Interviewer: The target is the outer-membrane lipoprotein LolB from Plesiomonas.

Target sequence: MPKSIYLRLLPLTLVWLLSACVSTPTEPVGPAVSWSAHVQQLNDLSRFQARGTFAYLTPQRRQSARFFLQQKDAEHYQLLLLNPLGGTVLEISAAPGNITLKDNDGKTYQGVNADELVYRLTGMQIPVTNLRHWILGLPGDNDTYTLAGQRLATLQHVTPDGTWMMRYNSYDVNSNPVLPAAMELTQGDQRIKLKIDDWIL

Starting nanobody, numbered sequentially along the chain: QVQLVESGGGLVQPGGSLRLSCAASGFTFGLYLMQWVRQAPGKGPEWIAVILADGTVERTDSTKGRFTISRDNAKNTLYLQMTSLKPEDTALYYCAKDEWLKDRDAYRGPGTQVTVSS

Folding the sequences together gives this model.
Amino acid sequence: MPKSIYLRLLPLTLVWLLSACVSTPTEPVGPAVSWSAHVQQLNDLSRFQARGTFAYLTPQRRQSARFFLQQKDAEHYQLLLLNPLGGTVLEISAAPGNITLKDNDGKTYQGVNADELVYRLTGMQIPVTNLRHWILGLPGDNDTYTLAGQRLATLQHVTPDGTWMMRYNSYDVNSNPVLPAAMELTQGDQRIKLKIDDWIL
Amino acid sequence: QVQLVESGGGLVQPGGSLRLSCAASGFTFGLYLMQWVRQAPGKGPEWIAVILADGTVERTDSTKGRFTISRDNAKNTLYLQMTSLKPEDTALYYCAKDEWLKDRDAYRGPGTQVTVSS
Repeated sequence: MPKSIYLRLLPLTLVWLLSACVSTPTEPVGPAVSWSAHVQQLNDLSRFQARGTFAYLTPQRRQSARFFLQQKDAEHYQLLLLNPLGGTVLEISAAPGNITLKDNDGKTYQGVNADELVYRLTGMQIPVTNLRHWILGLPGDNDTYTLAGQRLATLQHVTPDGTWMMRYNSYDVNSNPVLPAAMELTQGDQRIKLKIDDWIL
Repeated sequence: QVQLVESGGGLVQPGGSLRLSCAASGFTFGLYLMQWVRQAPGKGPEWIAVILADGTVERTDSTKGRFTISRDNAKNTLYLQMTSLKPEDTALYYCAKDEWLKDRDAYRGPGTQVTVSS
């Protein structure tokens, strides 16, 4: 007699699981402000730290490194390039009119242009000087660019040697101001992929 | 004592598929950029594909999307899935560990031969 009661209750328990309101997106944290206000916030950032990785990719060379950039102001910064185990491979220290590059043997090299020193020692064409602004999502005076959501989506920089193109693939929604997290820079057949793991403002 | 040992090569007909493997030891595999390179007879090395430590992949345009690089960090193994093979893919295929400026002699394995022929 009691066995028939259990069969009547089974269908009712399955109905309770049909509602799924799981498509609520995590609200994207876009810029809260206009592009001009955002640019002003970026221009006011003179002191920051960034940690991440880059990959330098050409048909002839495929290398990656971890980096730590510490900028104390617009004229004083330090850039460390690190191997995967955290050992320093290259150290760049910049002050007005004086760029010092130190290799992992302790040898030092001096000059006035970080990009030239890096190229001379590594053979890599890395636009270090421009990257300090571009990684913030801040165009230079002569750069052309496009916007998405009041932030840079692409940036183009023309030089006599060719044209640099940046694509901003994602932003760190937890930083204030909102700063880029993943970027890809190209010139010709060379590609530099940048991923910022940590911003300290 | 970095070691890289490739396998999975062989003779295959045009249009066929092969999966190459590269067993790695002697280093922390998951921290390094890894790549596949091929060298056909009488030619210089040709880069095929690279996979970054975070799993990001880049590949050469010359294979037109027919080759897929992957890695299994738990097994210290790198893979190359090749499809729609053509006679011009005939080459020695080898894997290589990340090249850094002070390690210009990047470690590579002895390679595995792939021959695509009727």

All structures and binding effects here are predicted rather than measured.

The first variant is T56D+W100T. Binder Thr56 rests against target Lys193, and Trp100 against target Gln63, Ala65 and Val89. What happens?

Designer: The modelled interaction gets much stronger, so this becomes the reference, the design that further replacements build on. Asp56 forms a salt bridge with target Lys193, Thr100 makes a backbone hydrogen bond to target Gln63, and binder Leu101 trades target Thr122 for Ala65 and Leu81. The charge pairing plausibly helps, but neither replacement is isolated.

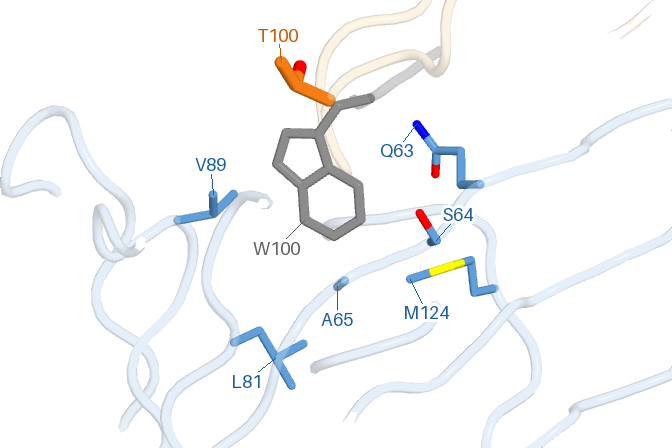
W100T beside target Gln63, Ala65 and Val89, with the old side chain gray, the new one orange and target residues blue. The close-ups each come from a single predicted structure, whose polar contacts are dashed; the description keeps to bonds found in a majority of the models.

Interviewer: What about Y32F+D103I? Binder Tyr32 contacts target Pro84, while Asp103 only grazes target Gln63.

Designer: The predicted interaction weakens, and the reference stays. Phe32 keeps the Pro84 contact, and Ile103 just brushes target Arg61 and Thr122. Polar groups may be lost for little new packing.

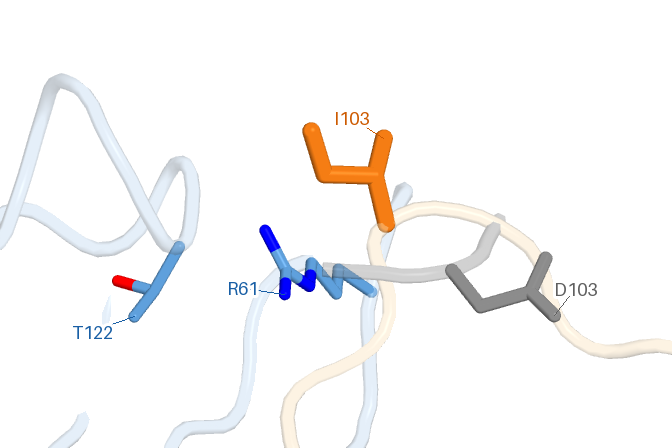
D103I near target Arg61 and Thr122, with the old binder laid onto the new pose.

Interviewer: In L31Y+L101Q, binder Leu31 starts at the fringe of target Pro84 and Leu85. Leu101 contacts target Ala65, Leu81, Val89 and Met124, with a backbone hydrogen bond to Arg61. How does it fare?

Designer: Its modelled interaction is much weaker. The binder shifts, Tyr31 meets target Arg66, and Gln101 finds no lasting partner. A polar amide probably suits that hydrophobic patch poorly, though Tyr31 may contribute.

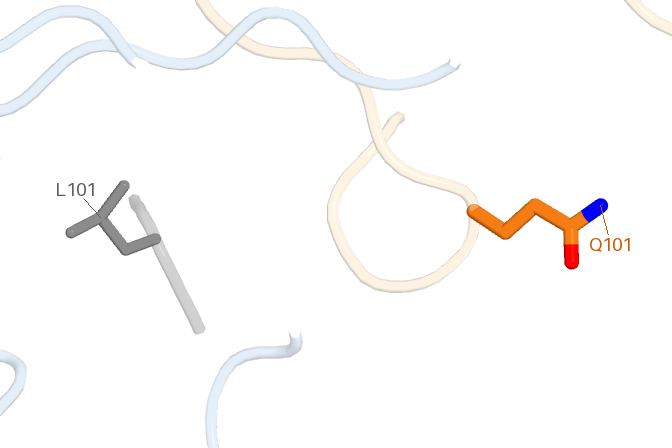
L101Q, with the old binder laid onto the new pose and no target residue close enough to draw.

Interviewer: And T100W+R104P? Binder Thr100 has its backbone bond to target Gln63, and Arg104 scarcely reaches target Arg61.

Designer: The modelled interaction gets stronger, and both replacements enter the reference. Trp100 lies against target Phe54, Ala65, Leu81, Val89 and Met124, while Pro104 skims target Gln60 and Arg62. Burying a ring could help, as could removing a positive charge near the target's arginines.

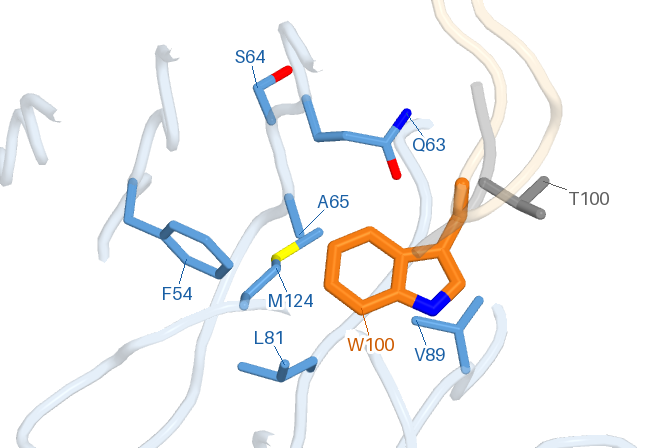
T100W among target Phe54, Ala65, Leu81, Val89 and Met124.

Interviewer: Binder Leu52 sits against target Ala55. What does L52D do?

Designer: It greatly weakens the predicted interaction, and the binder cannot be placed reliably. Aspartate would probably pay to shed water beside a methyl group that cannot balance its charge.

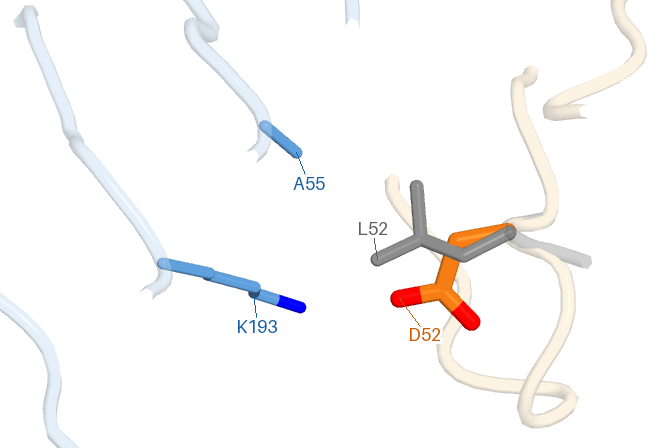
L52D with target Ala55 and Lys193.

Interviewer: W100F changes the binder ring covering target Phe54, Ala65, Leu81, Val89 and Met124. What follows?

Designer: A stronger modelled interaction, making this the reference. Phe100 keeps those partners and adds target Gln63 and Ser64, while binder Leu101 gains target Val89 and Met124. The smaller ring seems to let the neighbouring side chains share the patch.

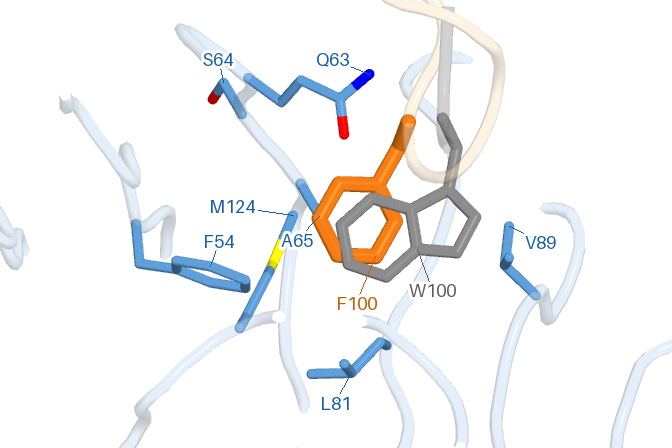
W100F among target Phe54, Gln63, Ser64, Ala65, Leu81, Val89 and Met124.

Interviewer: How about L52I+L101V? Binder Leu52 touches target Ala55. Leu101 touches target Val89, Thr122 and Met124, with a backbone bond to Gln63.

Designer: The computed interaction is far weaker. Ile52 still meets target Ala55, but Val101 makes only glancing contacts, and binder Lys102 loses its backbone bond to target Gln63. Valine may be too short, although an effect of Ile52 cannot be excluded.

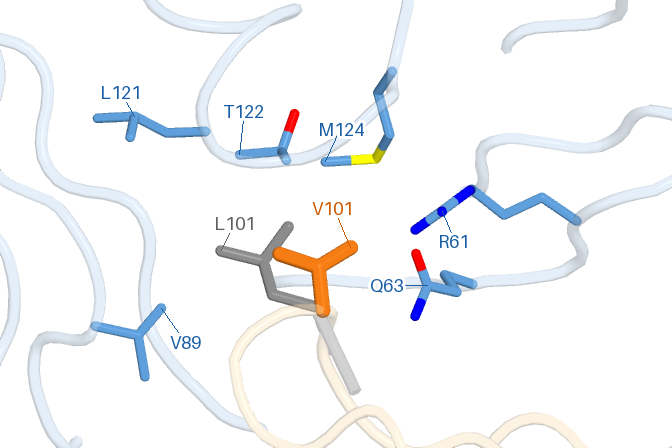
L101V near target Gln63, Val89, Thr122 and Met124.

Interviewer: Take L31K+D54L. Binder Leu31 now leans on target Pro84, and Asp54 forms a salt bridge with target Lys195.

Designer: The modelled interaction weakens sharply. Lys31 hardly reaches target Pro84 and Leu85, and Leu54 touches Lys195 without pairing its charge. Both losses probably matter.

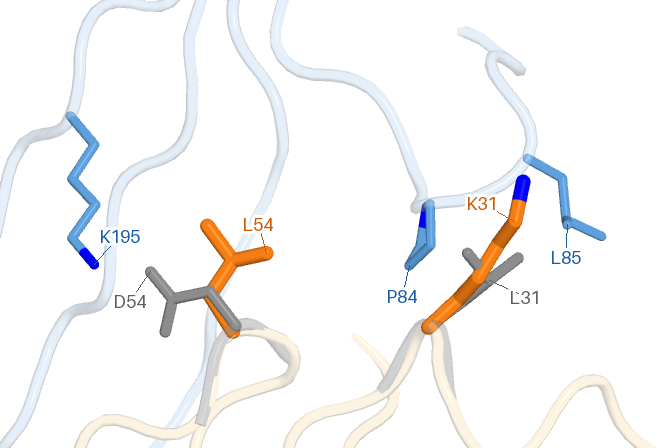
L31K+D54L with target Pro84, Leu85 and Lys195.

Interviewer: What does Y32M do, given binder Tyr32's contact with target Pro84?

Designer: The predicted interaction gets weaker. Met32 also touches Pro84, so the contacts don't explain the difference.

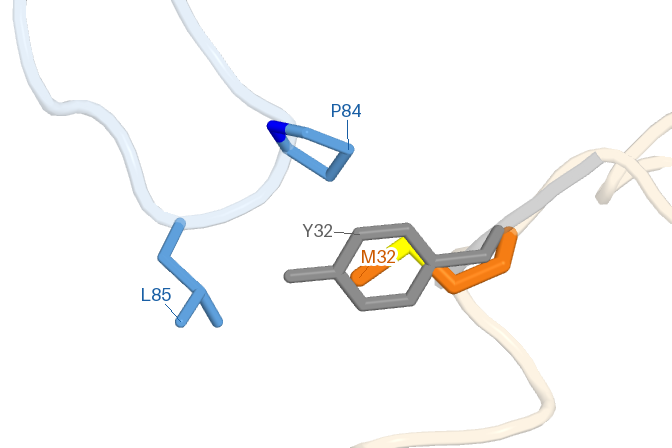
Y32M beside target Pro84 and Leu85.

Interviewer: And L31D+Q35T? Binder Leu31 contacts target Pro84, while Gln35 lies against target Arg62 and hydrogen-bonds to it.

Designer: That gives a much weaker modelled interaction. The new residues keep those contacts, but binder Leu33 loses target Arg62 and Gln63, and binder Glu99 loses its backbone bond to Gln63. Gains elsewhere, including binder Trp47 bonding to the backbone of target Thr58, apparently fail to compensate.

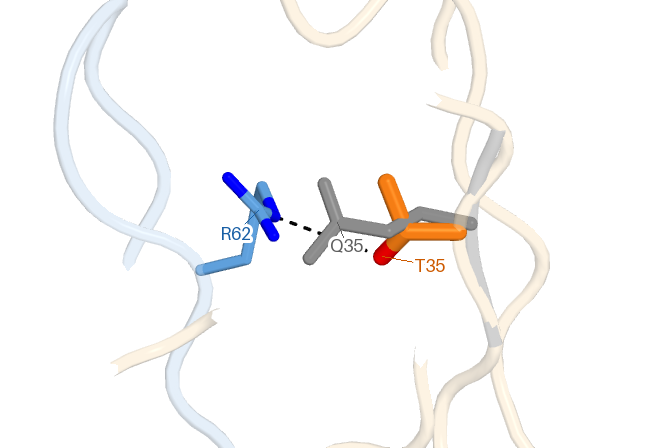
Q35T beside target Arg62.

Interviewer: Consider D98M+F100A. Binder Asp98 touches target Gln63 and hydrogen-bonds to the backbone of Ser64. Phe100 covers the patch around target Phe54 and Val89.

Designer: The interaction is predicted to be far weaker. Met98 merely grazes target Arg62, and Ala100 skims target Gln63, Ser64 and Ala65. Alanine cannot fill the ring's space, and methionine is a poor hydrogen-bond partner, so either could be responsible.

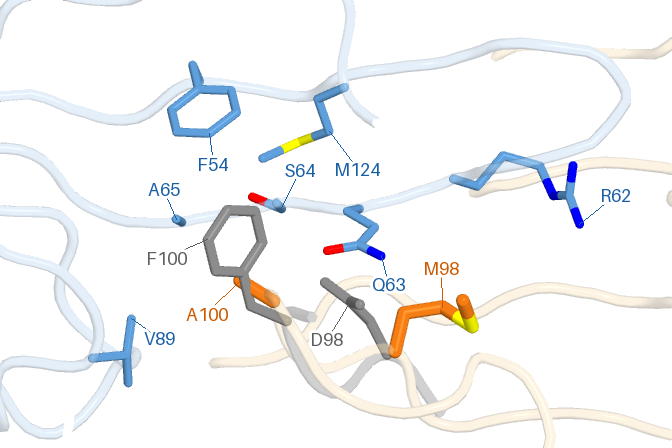
D98M+F100A with target Phe54, Arg62, Gln63, Ser64, Ala65, Val89 and Met124.

Interviewer: What about L33W+L101T? Binder Leu33 lies along target Arg62, Gln63 and Ser64, and Leu101 against target Val89, Thr122 and Met124.

Designer: The modelled interaction gets much weaker. The binder repositions, with Trp33 on target Thr53 and Ser64. Thr101 keeps the backbone bond to target Gln63 but loses the packing. Tryptophan may crowd the strand, while threonine may be too small and polar.

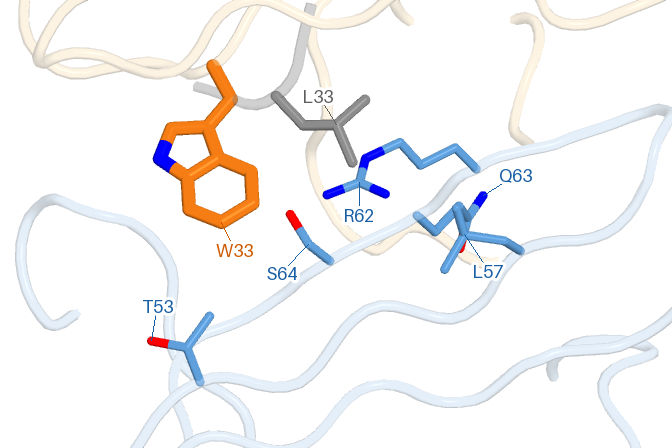
L33W near target Thr53, Arg62, Gln63 and Ser64.

Interviewer: How does Q35T fare alone, replacing the binder glutamine bonded to target Arg62?

Designer: The predicted interaction weakens greatly, so the earlier loss does not require L31D. Thr35 still bonds to Arg62, yet binder Leu33 and Glu99 lose the same contacts as in that pair. Perhaps reaching the arginine with a shorter side chain disturbs the neighbouring fit.

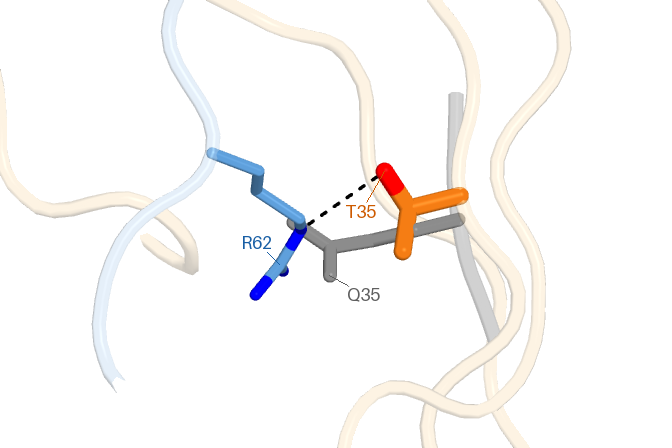
Q35T as a single replacement, beside target Arg62.

Interviewer: In E99T+P104R, binder Glu99 starts with a backbone bond to target Gln63, and Pro104 hardly touches target Gln60. What results?

Designer: A far weaker computed interaction. Thr99 hydrogen-bonds to target Gln63, but binder Leu101 and Lys102 lose their backbone bonds to it. Arg104 bonds to the backbone of target Thr122 while pressing against target Arg61. Charge repulsion and a disturbed loop are both plausible causes.

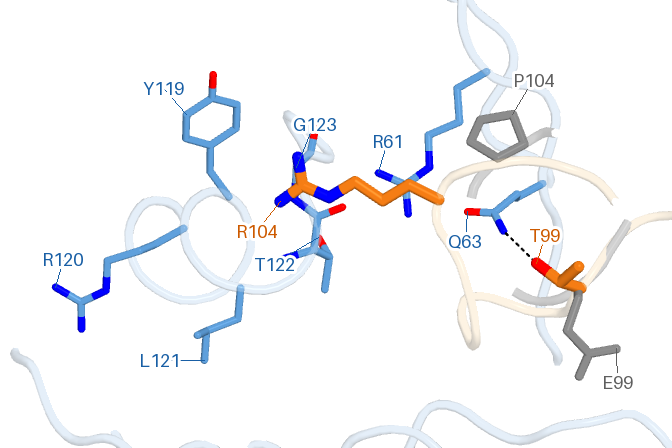
E99T+P104R near target Arg61, Gln63 and Thr122, with the old binder laid onto the new pose.

Interviewer: And V50K+L101F? Binder Val50 touches target Arg62, and Leu101 sits against target Val89, Thr122 and Met124.

Designer: The modelled interaction is much weaker, with no trustworthy arrangement to read contacts from. Lysine might repel target Arg62, and another ring might not fit beside binder Phe100.

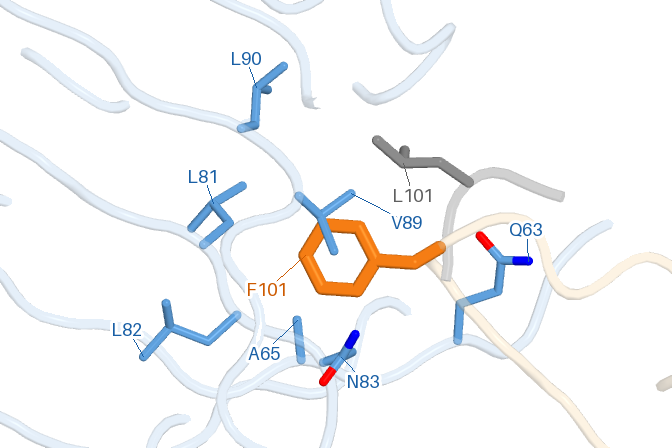
L101F laid onto the earlier design's pose, near target Gln63, Ala65, Leu81 and Val89.

Interviewer: What of D56Y+D98G? Binder Asp56 pairs with target Lys193, and Asp98 engages target Gln63 and the Ser64 backbone.

Designer: The predicted interaction gets far weaker. Tyr56 rests on target Leu57 and Lys193 without a salt bridge, binder Glu58 also loses its bridge to Lys193, and Gly98 has no stable contact. The added packing seems unable to replace the polar interactions.

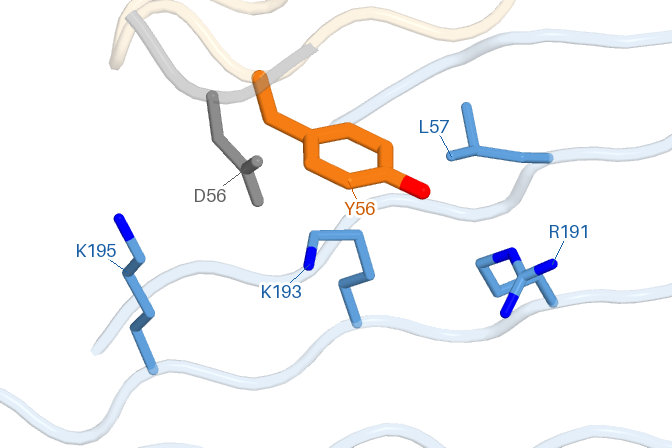
D56Y among target Leu57, Arg191, Lys193 and Lys195.

Interviewer: Which design ranks highest overall?

Designer: The one carrying T56D+W100F+R104P relative to the start, with a much stronger modelled interaction than that starting design.

Its sequence: QVQLVESGGGLVQPGGSLRLSCAASGFTFGLYLMQWVRQAPGKGPEWIAVILADGDVERTDSTKGRFTISRDNAKNTLYLQMTSLKPEDTALYYCAKDEFLKDPDAYRGPGTQVTVSS

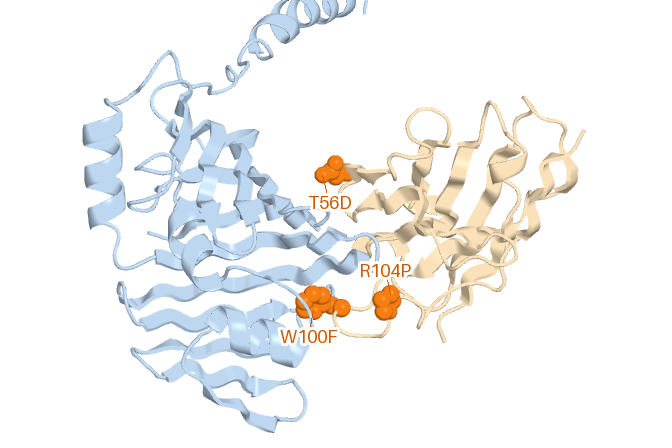
The whole final complex, with the target pale blue, the binder pale orange and side chains that differ from the start as orange spheres.

Interviewer: What does this target want from a binder?

Designer: The predictions favor hydrophobic CDR3 side chains over target Phe54, Ala65, Leu81, Val89 and Met124. At binder position 100, phenylalanine outranks tryptophan. Leucine appears to suit 101, although its smaller, polar and aromatic alternatives all come paired with other replacements.

They also favor an acidic CDR2, with binder Asp54, Asp56 and Glu58 facing target Lys195, Lys193 and Arg191. That preference is local: binder Leu52, on target Ala55, is best left nonpolar.

Along target Arg62 to Ser64, the favored binder keeps Gln35 rather than threonine, packing from Leu33, Trp47 and Val50, Asp98's hydrogen bond, and backbone bonds from Glu99, Leu101 and Lys102. Binder Leu31 and Tyr32 cover target Pro84.

On the less direct evidence of paired replacements, the predictions argue against positive charges near target Arg61 and Arg62, extra bulk at binder position 33, and trading salt bridges for packing.